Changing a nanobody one residue at a time against a YopX domain protein

The target is the YopX protein domain-containing protein from Campylobacter concisus.

Target sequence: MKFENFYKNVKTSKYFDKDSFIGQIVLNGIWYDDKYWRLEKDLLEIYDTYKCEVKIPRELFAGIVSILDVLIMYSTQELIFEKKSIKRPYLSLEFDPKERLEVISSYIFGIYDGDIRSVDFDYMEDL

Starting nanobody, numbered straight along the chain as shown: QVQLVESGGGLVQPGRSLRLSCAASGYISFIFPMAWYRQAPGKQRELVASIIYSGRSNYADSVKGRFTISRDNGKNTVYLQMNSLKPEDTAVYYCNVNFRRYWGQGTQVTVSS

The two are predicted to dock like this:
């Protein structure tokens, strides 16, 4: 299935997975950085697939909005109780998945012009 | 067609305890957070406590250490144990599911001597 880790993170999808990045937030209030990277890998594939298209499928749009909504609502009500970080010597010292997701989704939606790879992000190439 | 029914409110003296319950009829996804809000006369509705599936919880500063929220996922029921009640806790208490989506009718809690 294409974009498998993306669909595992959409709480309204039949593929929603309790062990995904979003699954652990909504069930246990735990933010796992390693699970975010798996989601991000699929988000970047969605971007690459549709960056030259006029439209994106409605399911992809709805799924991205669902993920953003969880992050906004759970953060606002202080329902994220733990953050489990992976320390890597070649990544930035501070890692903010919420900010990264907002930027990546803006490129996917066509809000920002240009190539997402020009953004000064550290990327997880060996996941 | 989800209905939330609160119970357990009443008139009590300061320093006493009450336990509120809220049972949901119909389907409620286990992933939905549950909460209690309250509204005193002439004031805005405020969050009292919220709880997610695992039982992890967040509380308003004014009730920390005195109130305990809990949930029974098998019964789709959320509880609020209110200890050391103060006159300032007087309000209508509302059960809530999924942030702002589902609301109960409210139950009155009055704390006065």
């Amino acid at each position: 299935m294409k974009f498998e880790n993306f669909y595992k993170n959409v709480k309204t999808s039949k593929y929603f997975d309790k062990d995904s990045f979003i699954g652990q937030i909504v069930l246990n209030g735990i933010w796992y950085d390693d699970k975010y990277w798996r989601l991000e890998k699929d988000l970047l594939e969605i971007y690459d697939t549709y960056k030259c298209e006029v439209k994106i499928p409605r399911e992809l749009f709805a799924g991205i909005v669902s993920i953003l909504d969880v992050l906004i609502m759970y953060s606002t009500q202080e329902l994220i109780f733990e953050k489990k970080s992976i320390k890597r010597p070649y990544l930035s010292l501070e890692f903010d998945p919420k900010e990264r997701l907002e930027v990546i989704s803006s490129y996917i939606f066509g809000i920002y012009d240009g190539d997402i790879r020009s953004v000064d992000f550290d990327y997880m190439e060996d996941l | 067609q989800v209905q939330l029914v609160e119970s357990g409110g009443g008139l009590v003296q300061p320093g006493r305890s009450l336990r509120l319950s809220c049972a949901a009829s119909g389907y409620i996804s286990f992933i939905f957070p549950m909460a209690w809000y309250r509204q005193a006369p002439g004031k805005q509705r405020e969050l009292v406590a919220s709880i997610i599936y695992s039982g992890r919880s967040n509380y308003a500063d004014s009730v920390k250490g005195r109130f305990t929220i809990s949930r029974d996922n098998g019964k789709n029921t959320v509880y609020l144990q209110m200890n050391s009640l103060k006159p300032e806790d007087t309000a209508v208490y509302y059960c809530n599911v999924n942030f702002r989506r589902y609301w109960g009718q409210g139950t009155q809690v009055t704390v006065s001597s």

Every structure and every binding outcome below is computed, judged from modelled complexes and how good their interfaces look, and none is measured.

Variant 1 makes the change P33L in CDR1 of the starting design, which serves as the first baseline. What happens when this proline becomes leucine?

Result: Predicted affinity is much lower, and the baseline stays as it is. In the baseline, P33 has only slight contact with the target's Y74 and L79. With L33, the model no longer settles on a trustworthy placement, so no new contacts can be read. Both side chains are nonpolar, so polarity does not account for the drop, and the contacts leave it unexplained.

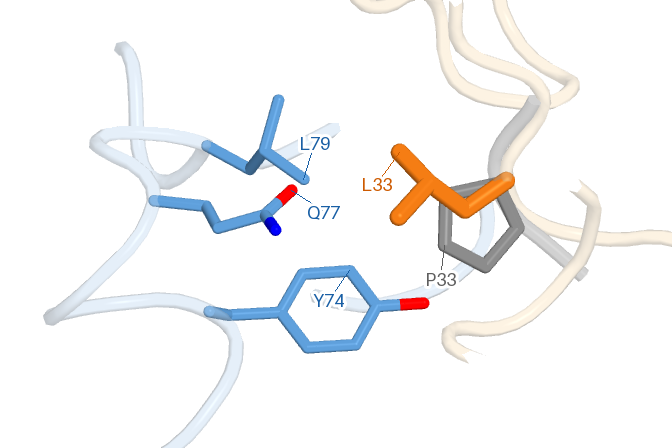
P33L, with the old side chain in gray, the new one in orange and the target's Y74, Q77 and L79 in blue, the variant laid onto the earlier design's pose. Here and below, any dashes link polar atoms that lie close in one sampled model; the text follows the consensus of the predictions, so the two can differ.

Variant 2 makes the change N58D, at the end of CDR2. Can an acid stand in for the amide here?

Result: No; the change is computed to be strongly unfavorable, and N58 is kept. The side chain of N58 hydrogen-bonds to the backbone of the target's Q77. D58 is nearly the same size but negatively charged, and the modelled complex becomes too uncertain to show what replaces that bond. A likely reason is repulsion, since the target's acidic E78 is close by.

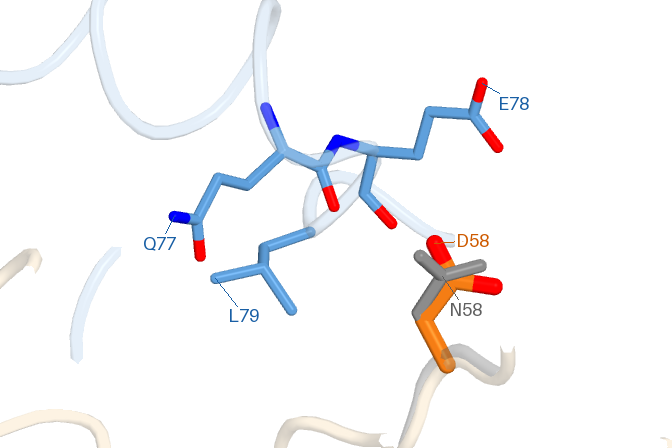
N58D beside the target's Q77, E78 and L79, the variant laid onto the earlier design's pose.

Variant 3 makes the change F99Y in CDR3, which keeps the aromatic ring and adds a hydroxyl. Does the target accept it?

Result: Predicted affinity decreases, and F99 remains in the baseline. F99 packs against the target's M73, Y74, Q77 and L79. Y99 holds M73 and Q77 and reaches T76, but gives up Y74 and L79. Elsewhere in the binder, P33 gains packing on M73 and Y74, and the side chain of S50 gains a hydrogen bond to the backbone of Q77. These gains do not make up the difference. Perhaps the added hydroxyl is a poor match for such a largely nonpolar patch.

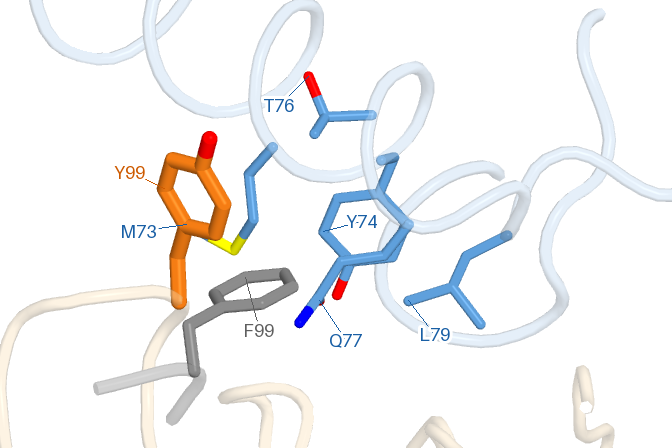
F99Y with the target's M73, Y74, T76, Q77 and L79.

Variant 4 makes the change S54A in CDR2, removing a hydroxyl. How much does that hydroxyl matter?

Result: Very little, it seems: predicted affinity is about the same, and the baseline keeps S54. Before and after, residue 54 pairs backbone to backbone with the target's L27 and packs against N28. The binder's P33 also picks up packing on Y74. The contact that persists belongs to the backbone, which probably explains why trimming the side chain costs so little.

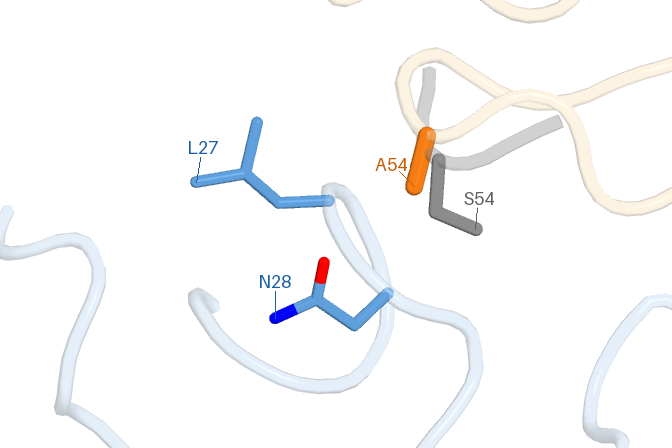
S54A with the target's L27 and N28.

Variant 5 makes the change F30S in CDR1, swapping a large aromatic side chain for a small polar one. What becomes of the contact it makes?

Result: Predicted affinity increases, and F30S is carried forward into the baseline. F30 packs on the target's L27, while S30 has no lasting contact with the target. The neighboring I31 now packs on L27 instead, and P33 packs on Y74, although I31 loses its backbone hydrogen bond to Y74. One plausible reading is that the smaller side chain leaves room for I31 to cover L27.

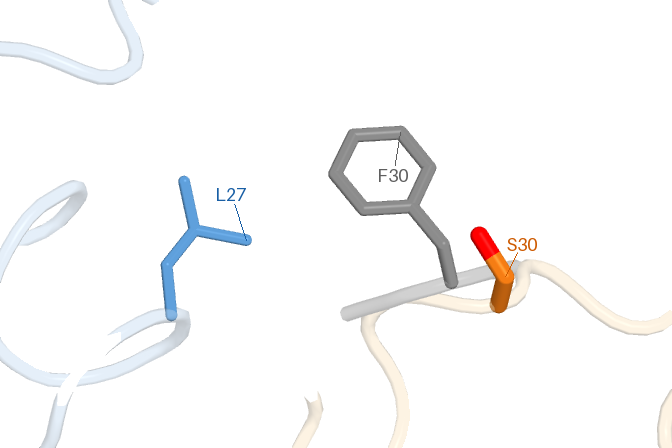
F30S with the target's L27.

Variant 6 makes the change I52P in CDR2 of the new baseline. Can proline fill the place of isoleucine?

Result: Predicted affinity is far lower, so I52 stays. I52 packs against the target's N28, L79 and F81. Once P52 takes its place, the modelled complex is no longer dependable enough to assign contacts. Proline is also nonpolar, but it is smaller and more rigid, and either trait could be at fault.

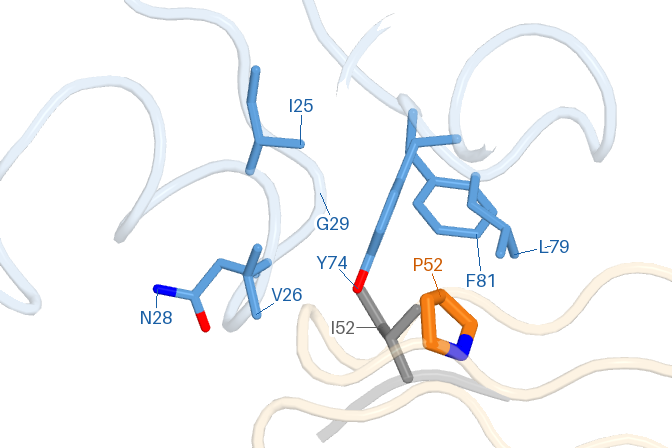
I52P among the target's I25, V26, N28, G29, Y74, L79 and F81, the variant laid onto the earlier design's pose.

Variant 7 makes the change N58K, returning to the end of CDR2 with a long, positively charged side chain. Is a salt bridge worth more than a hydrogen bond here?

Result: Not by this prediction, which puts affinity at roughly the baseline's level; N58 is retained. N58 hydrogen-bonds to the backbone of the target's Q77. K58 drops that bond, packs on E78 and forms a salt bridge with it. The two interactions appear to be worth about the same. The result also fits the poor showing of D58, whose charge has the same sign as that of E78.

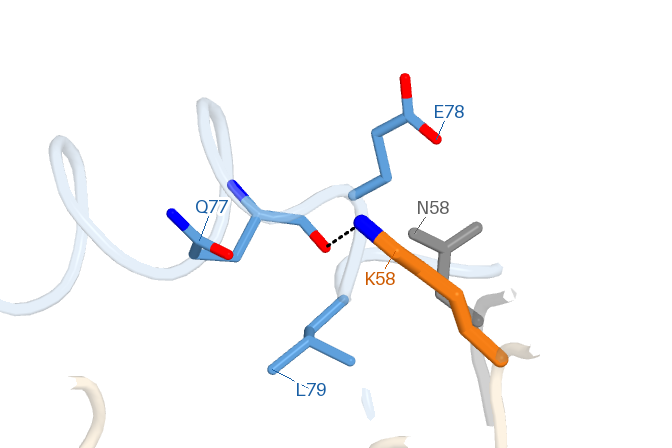
N58K with the target's Q77, E78 and L79.

Variant 8 makes the change N98L in CDR3, right next to F99. What does a greasy side chain do in this spot?

Result: The change is computed to be highly unfavorable, and it is not adopted. N98 makes only slight contact with the target's K11, whereas L98 packs on M73. The binder's F32 also gains packing on K11. However, F99 loses Y74, Q77 and L79 and turns up against D69. L98 probably competes with F99 for the same nonpolar surface, winning one contact at the expense of several.

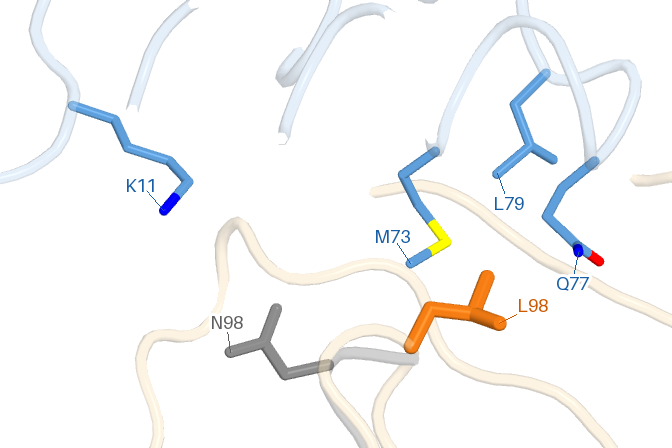
N98L with the target's K11, M73, Q77 and L79.

Variant 9 makes the change I52D, placing a negative charge in the middle of CDR2. How does the surface beneath it respond?

Result: Predicted affinity falls sharply, and the baseline still has I52. That isoleucine packs on the target's N28, L79 and F81. With D52, no reliable arrangement of the two proteins emerges. Burying a charge against nonpolar residues such as L79 and F81 is expected to be costly, which may be the whole story.

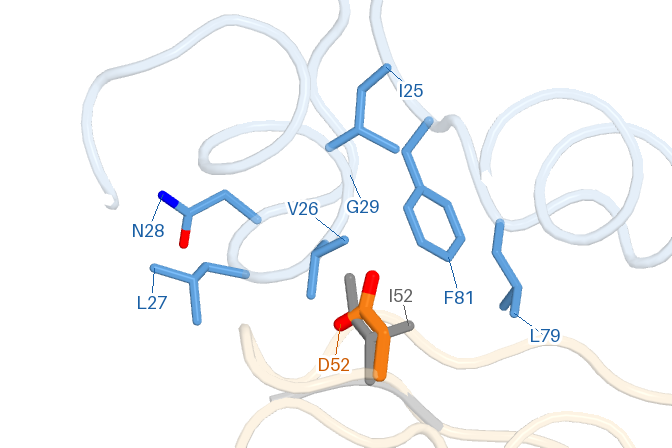
I52D among the target's I25, V26, L27, N28, G29, L79 and F81, the variant laid onto the earlier design's pose.

Variant 10 makes the change F99L, keeping CDR3 nonpolar at this position but removing the ring. Is greasiness enough?

Result: Apparently not, as predicted affinity is lower and F99 stays. L99 still packs on the target's M73, Y74 and Q77 but loses L79. Leucine is smaller than phenylalanine and has no aromatic ring, so it probably covers less of the patch.

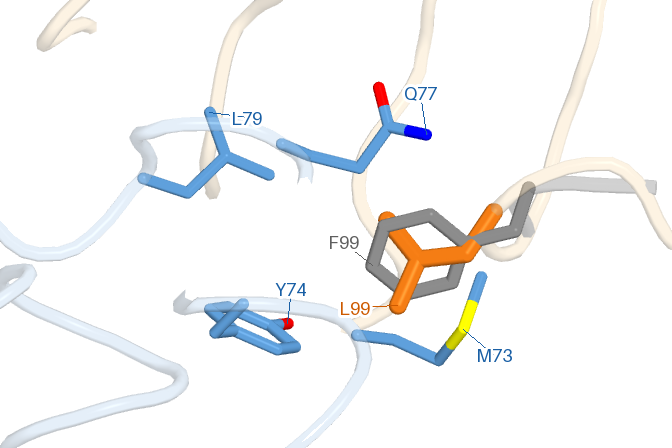
F99L with the target's M73, Y74, Q77 and L79.

Variant 11 makes the change Y53L in CDR2. Does leucine serve as well as tyrosine against the target's L27?

Result: It does not; predicted affinity decreases, and the baseline holds on to Y53. Both side chains pack on L27, so the direct contact survives. What disappears is the packing of the binder's I31 on that same L27. The loss of tyrosine's larger aromatic surface may also contribute, though the contacts alone cannot settle this.

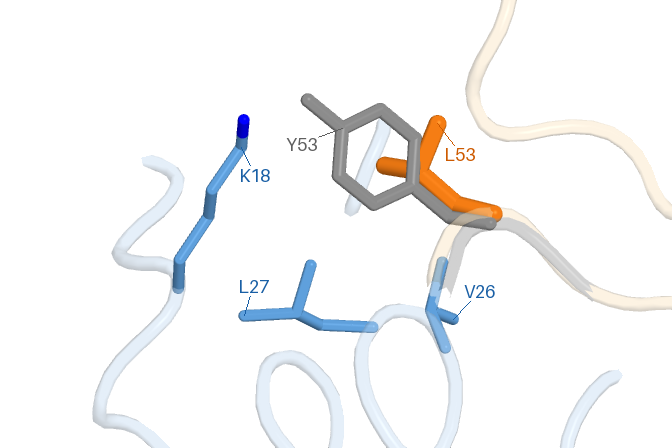
Y53L with the target's K18, V26 and L27.

Variant 12 makes the change S57A in CDR2, another loss of a hydroxyl. Is this one missed?

Result: There is no real difference in predicted affinity, and S57 is left in place. Both S57 and A57 only graze the target's F81. The binder's I31 loses its packing on V26, with no clear penalty. A side chain that makes so little contact probably has little to lose.

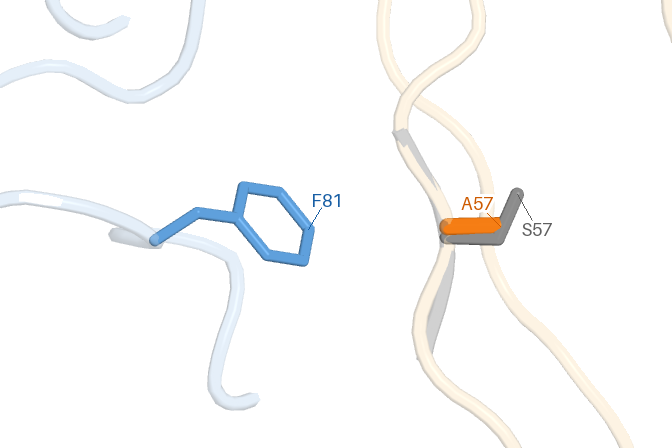
S57A with the target's F81.

Variant 13 makes the change S54N, this time enlarging the side chain that variant 4 trimmed. Does the extra reach help?

Result: Predicted affinity holds about level, so S54 stays. In this baseline, S54 pairs backbone to backbone with the target's L27, and its side chain also hydrogen-bonds to the L27 backbone. N54 keeps the backbone pairing and swaps the side-chain bond for packing on L27 and N28. The shared backbone pairing is probably what counts, in line with the result for A54.

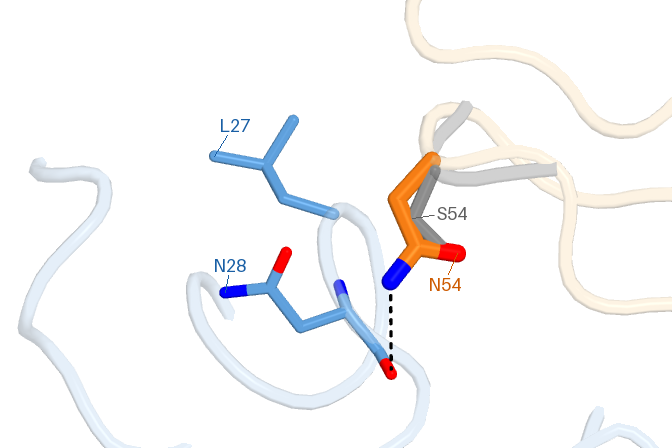
S54N with the target's L27 and N28.

Variant 14 makes the change S50K at the start of CDR2. Is there room for a long, charged side chain?

Result: The prediction is strongly unfavorable, and the baseline keeps S50. S50 lies lightly against the target's Q77 and L79. With K50, the model finds no placement it can stand behind. Lysine is much larger than serine and carries a charge, so it is likely a poor fit beside nonpolar L79.

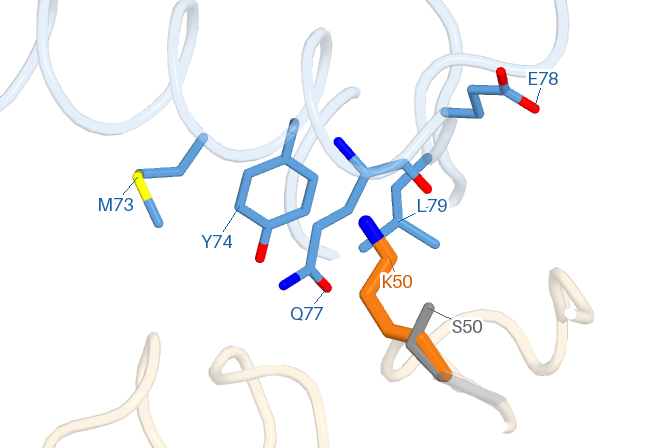
S50K among the target's M73, Y74, Q77, E78 and L79, the variant laid onto the earlier design's pose.

Variant 15 makes the change F99K, putting a positive charge at the CDR3 position already tried with tyrosine and leucine. What does the patch make of it?

Result: Predicted affinity drops steeply, and F99 is kept. The packing of F99 on the target's M73, Y74, Q77 and L79 has no readable replacement, because the modelled complex loses its certainty. Lysine has no aromatic ring, and its charge is probably unwelcome against M73 and L79.

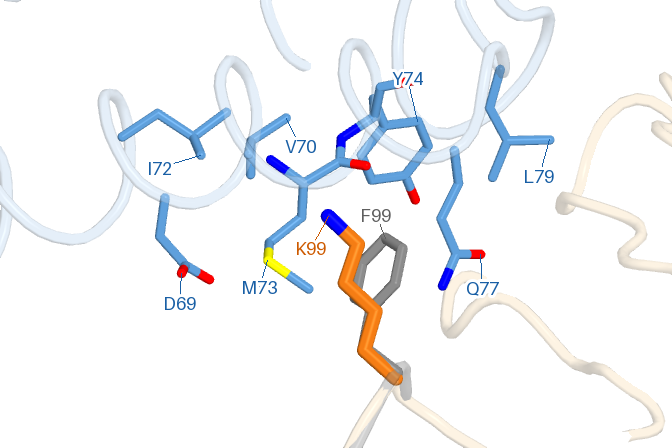
F99K among the target's D69, V70, I72, M73, Y74, Q77 and L79, the variant laid onto the earlier design's pose.

Variant 16 makes the change S50N, a modest, uncharged enlargement where lysine was tried before. What can an amide do here?

Result: Predicted affinity is higher, and S50N joins F30S in the baseline. The light touch of S50 becomes a side-chain hydrogen bond from N50 to the backbone of the target's Q77, along with packing on L79. The binder's N58 also gains a hydrogen bond to the backbone of E78 and packing on F81, while I31 loses K11. Asparagine is probably long enough to reach the backbone without bringing a charge.

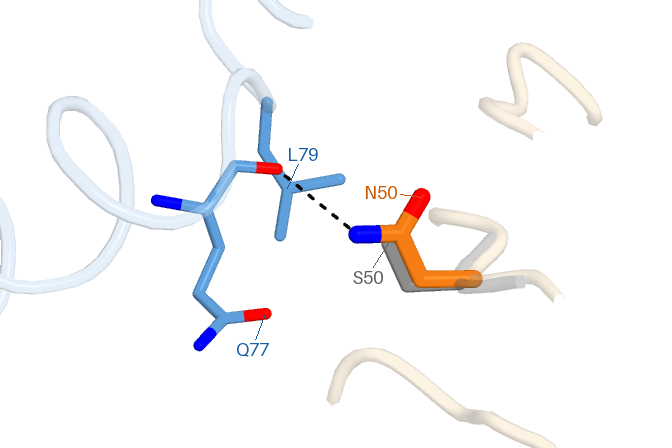
S50N with the target's Q77 and L79.

Variant 17 makes the change F99L once more, now with N50 in place. Does the new neighbor make leucine acceptable?

Result: Predicted affinity is again lower than the baseline's, and F99 remains. As before, L99 keeps the target's M73, Y74 and Q77 but loses L79. The binder's I31 trades V26 for K11. Leucine's smaller, ring-free side chain remains the likeliest reason.

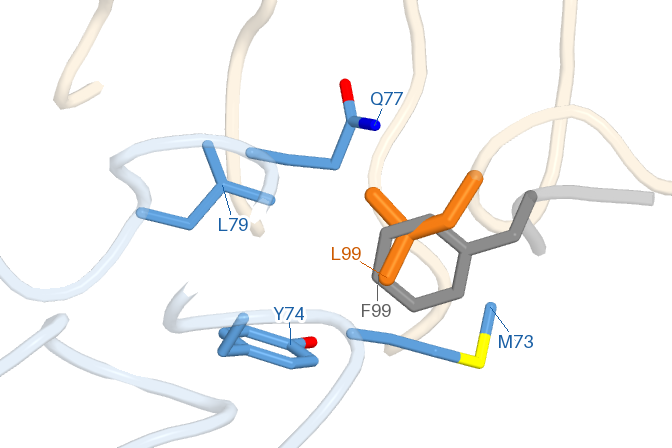
F99L, in the baseline carrying N50, with the target's M73, Y74, Q77 and L79.

Variant 18 makes the change Y53R in CDR2. Can a long, positively charged side chain cover L27?

Result: The change is computed to be very unfavorable, and Y53 stays. Y53 packs on the target's L27, but with R53 the model gives no placement firm enough to interpret. A charge facing nonpolar L27 is a probable cause.

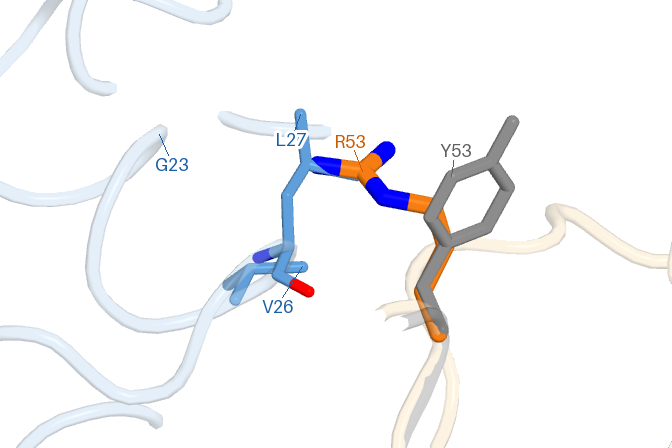
Y53R with the target's G23, V26 and L27, the variant laid onto the earlier design's pose.

The overall best design is therefore the starting nanobody with F30S + S50N. Its predicted affinity is far higher than that of the start, though the modelled interface earns only moderate confidence, and whether it truly binds is unknown.

Final sequence: QVQLVESGGGLVQPGRSLRLSCAASGYISSIFPMAWYRQAPGKQRELVANIIYSGRSNYADSVKGRFTISRDNGKNTVYLQMNSLKPEDTAVYYCNVNFRRYWGQGTQVTVSS

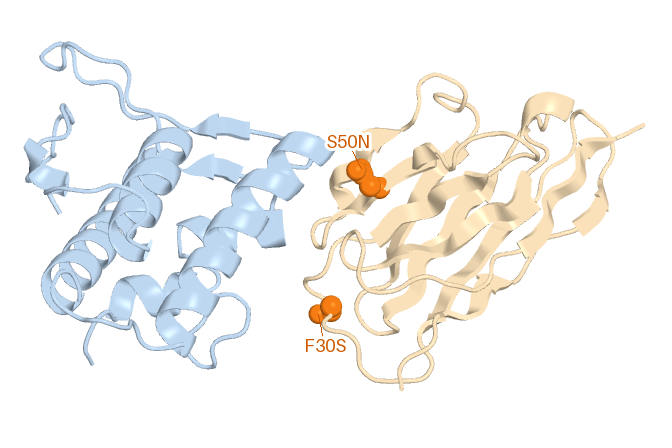
The whole final complex, with the target in pale blue, the binder in pale orange and the changed side chains, S30 and N50, as orange spheres.

What does this target want from a binder? The predictions favor a full aromatic side chain at binder position 99, over the target's M73, Y74, Q77 and L79. Phenylalanine does better there than tyrosine, leucine or lysine. At position 52 they favor isoleucine against N28, L79 and F81, with proline and aspartate both faring badly. At position 53, tyrosine over L27 is preferred to leucine and strongly preferred to arginine.

Around this nonpolar core, short polar side chains do useful work. N50 reaches the backbone of Q77, while lysine at the same position does poorly. Position 58 accepts asparagine or lysine but not aspartate, which suggests avoiding negative charge near E78. R56 forms a salt bridge with E82 in the final model, but no variant tests it.

Some positions are forgiving. Serine, alanine and asparagine perform alike at 54, where the backbone pairing with L27 persists, and S57 can lose its hydroxyl at no clear cost. Contact for its own sake is not the goal: S30 gives up a contact and is still favored over F30, while L98 gains one as F99 loses most of its own. P33 is best left alone, although the contacts do not say why.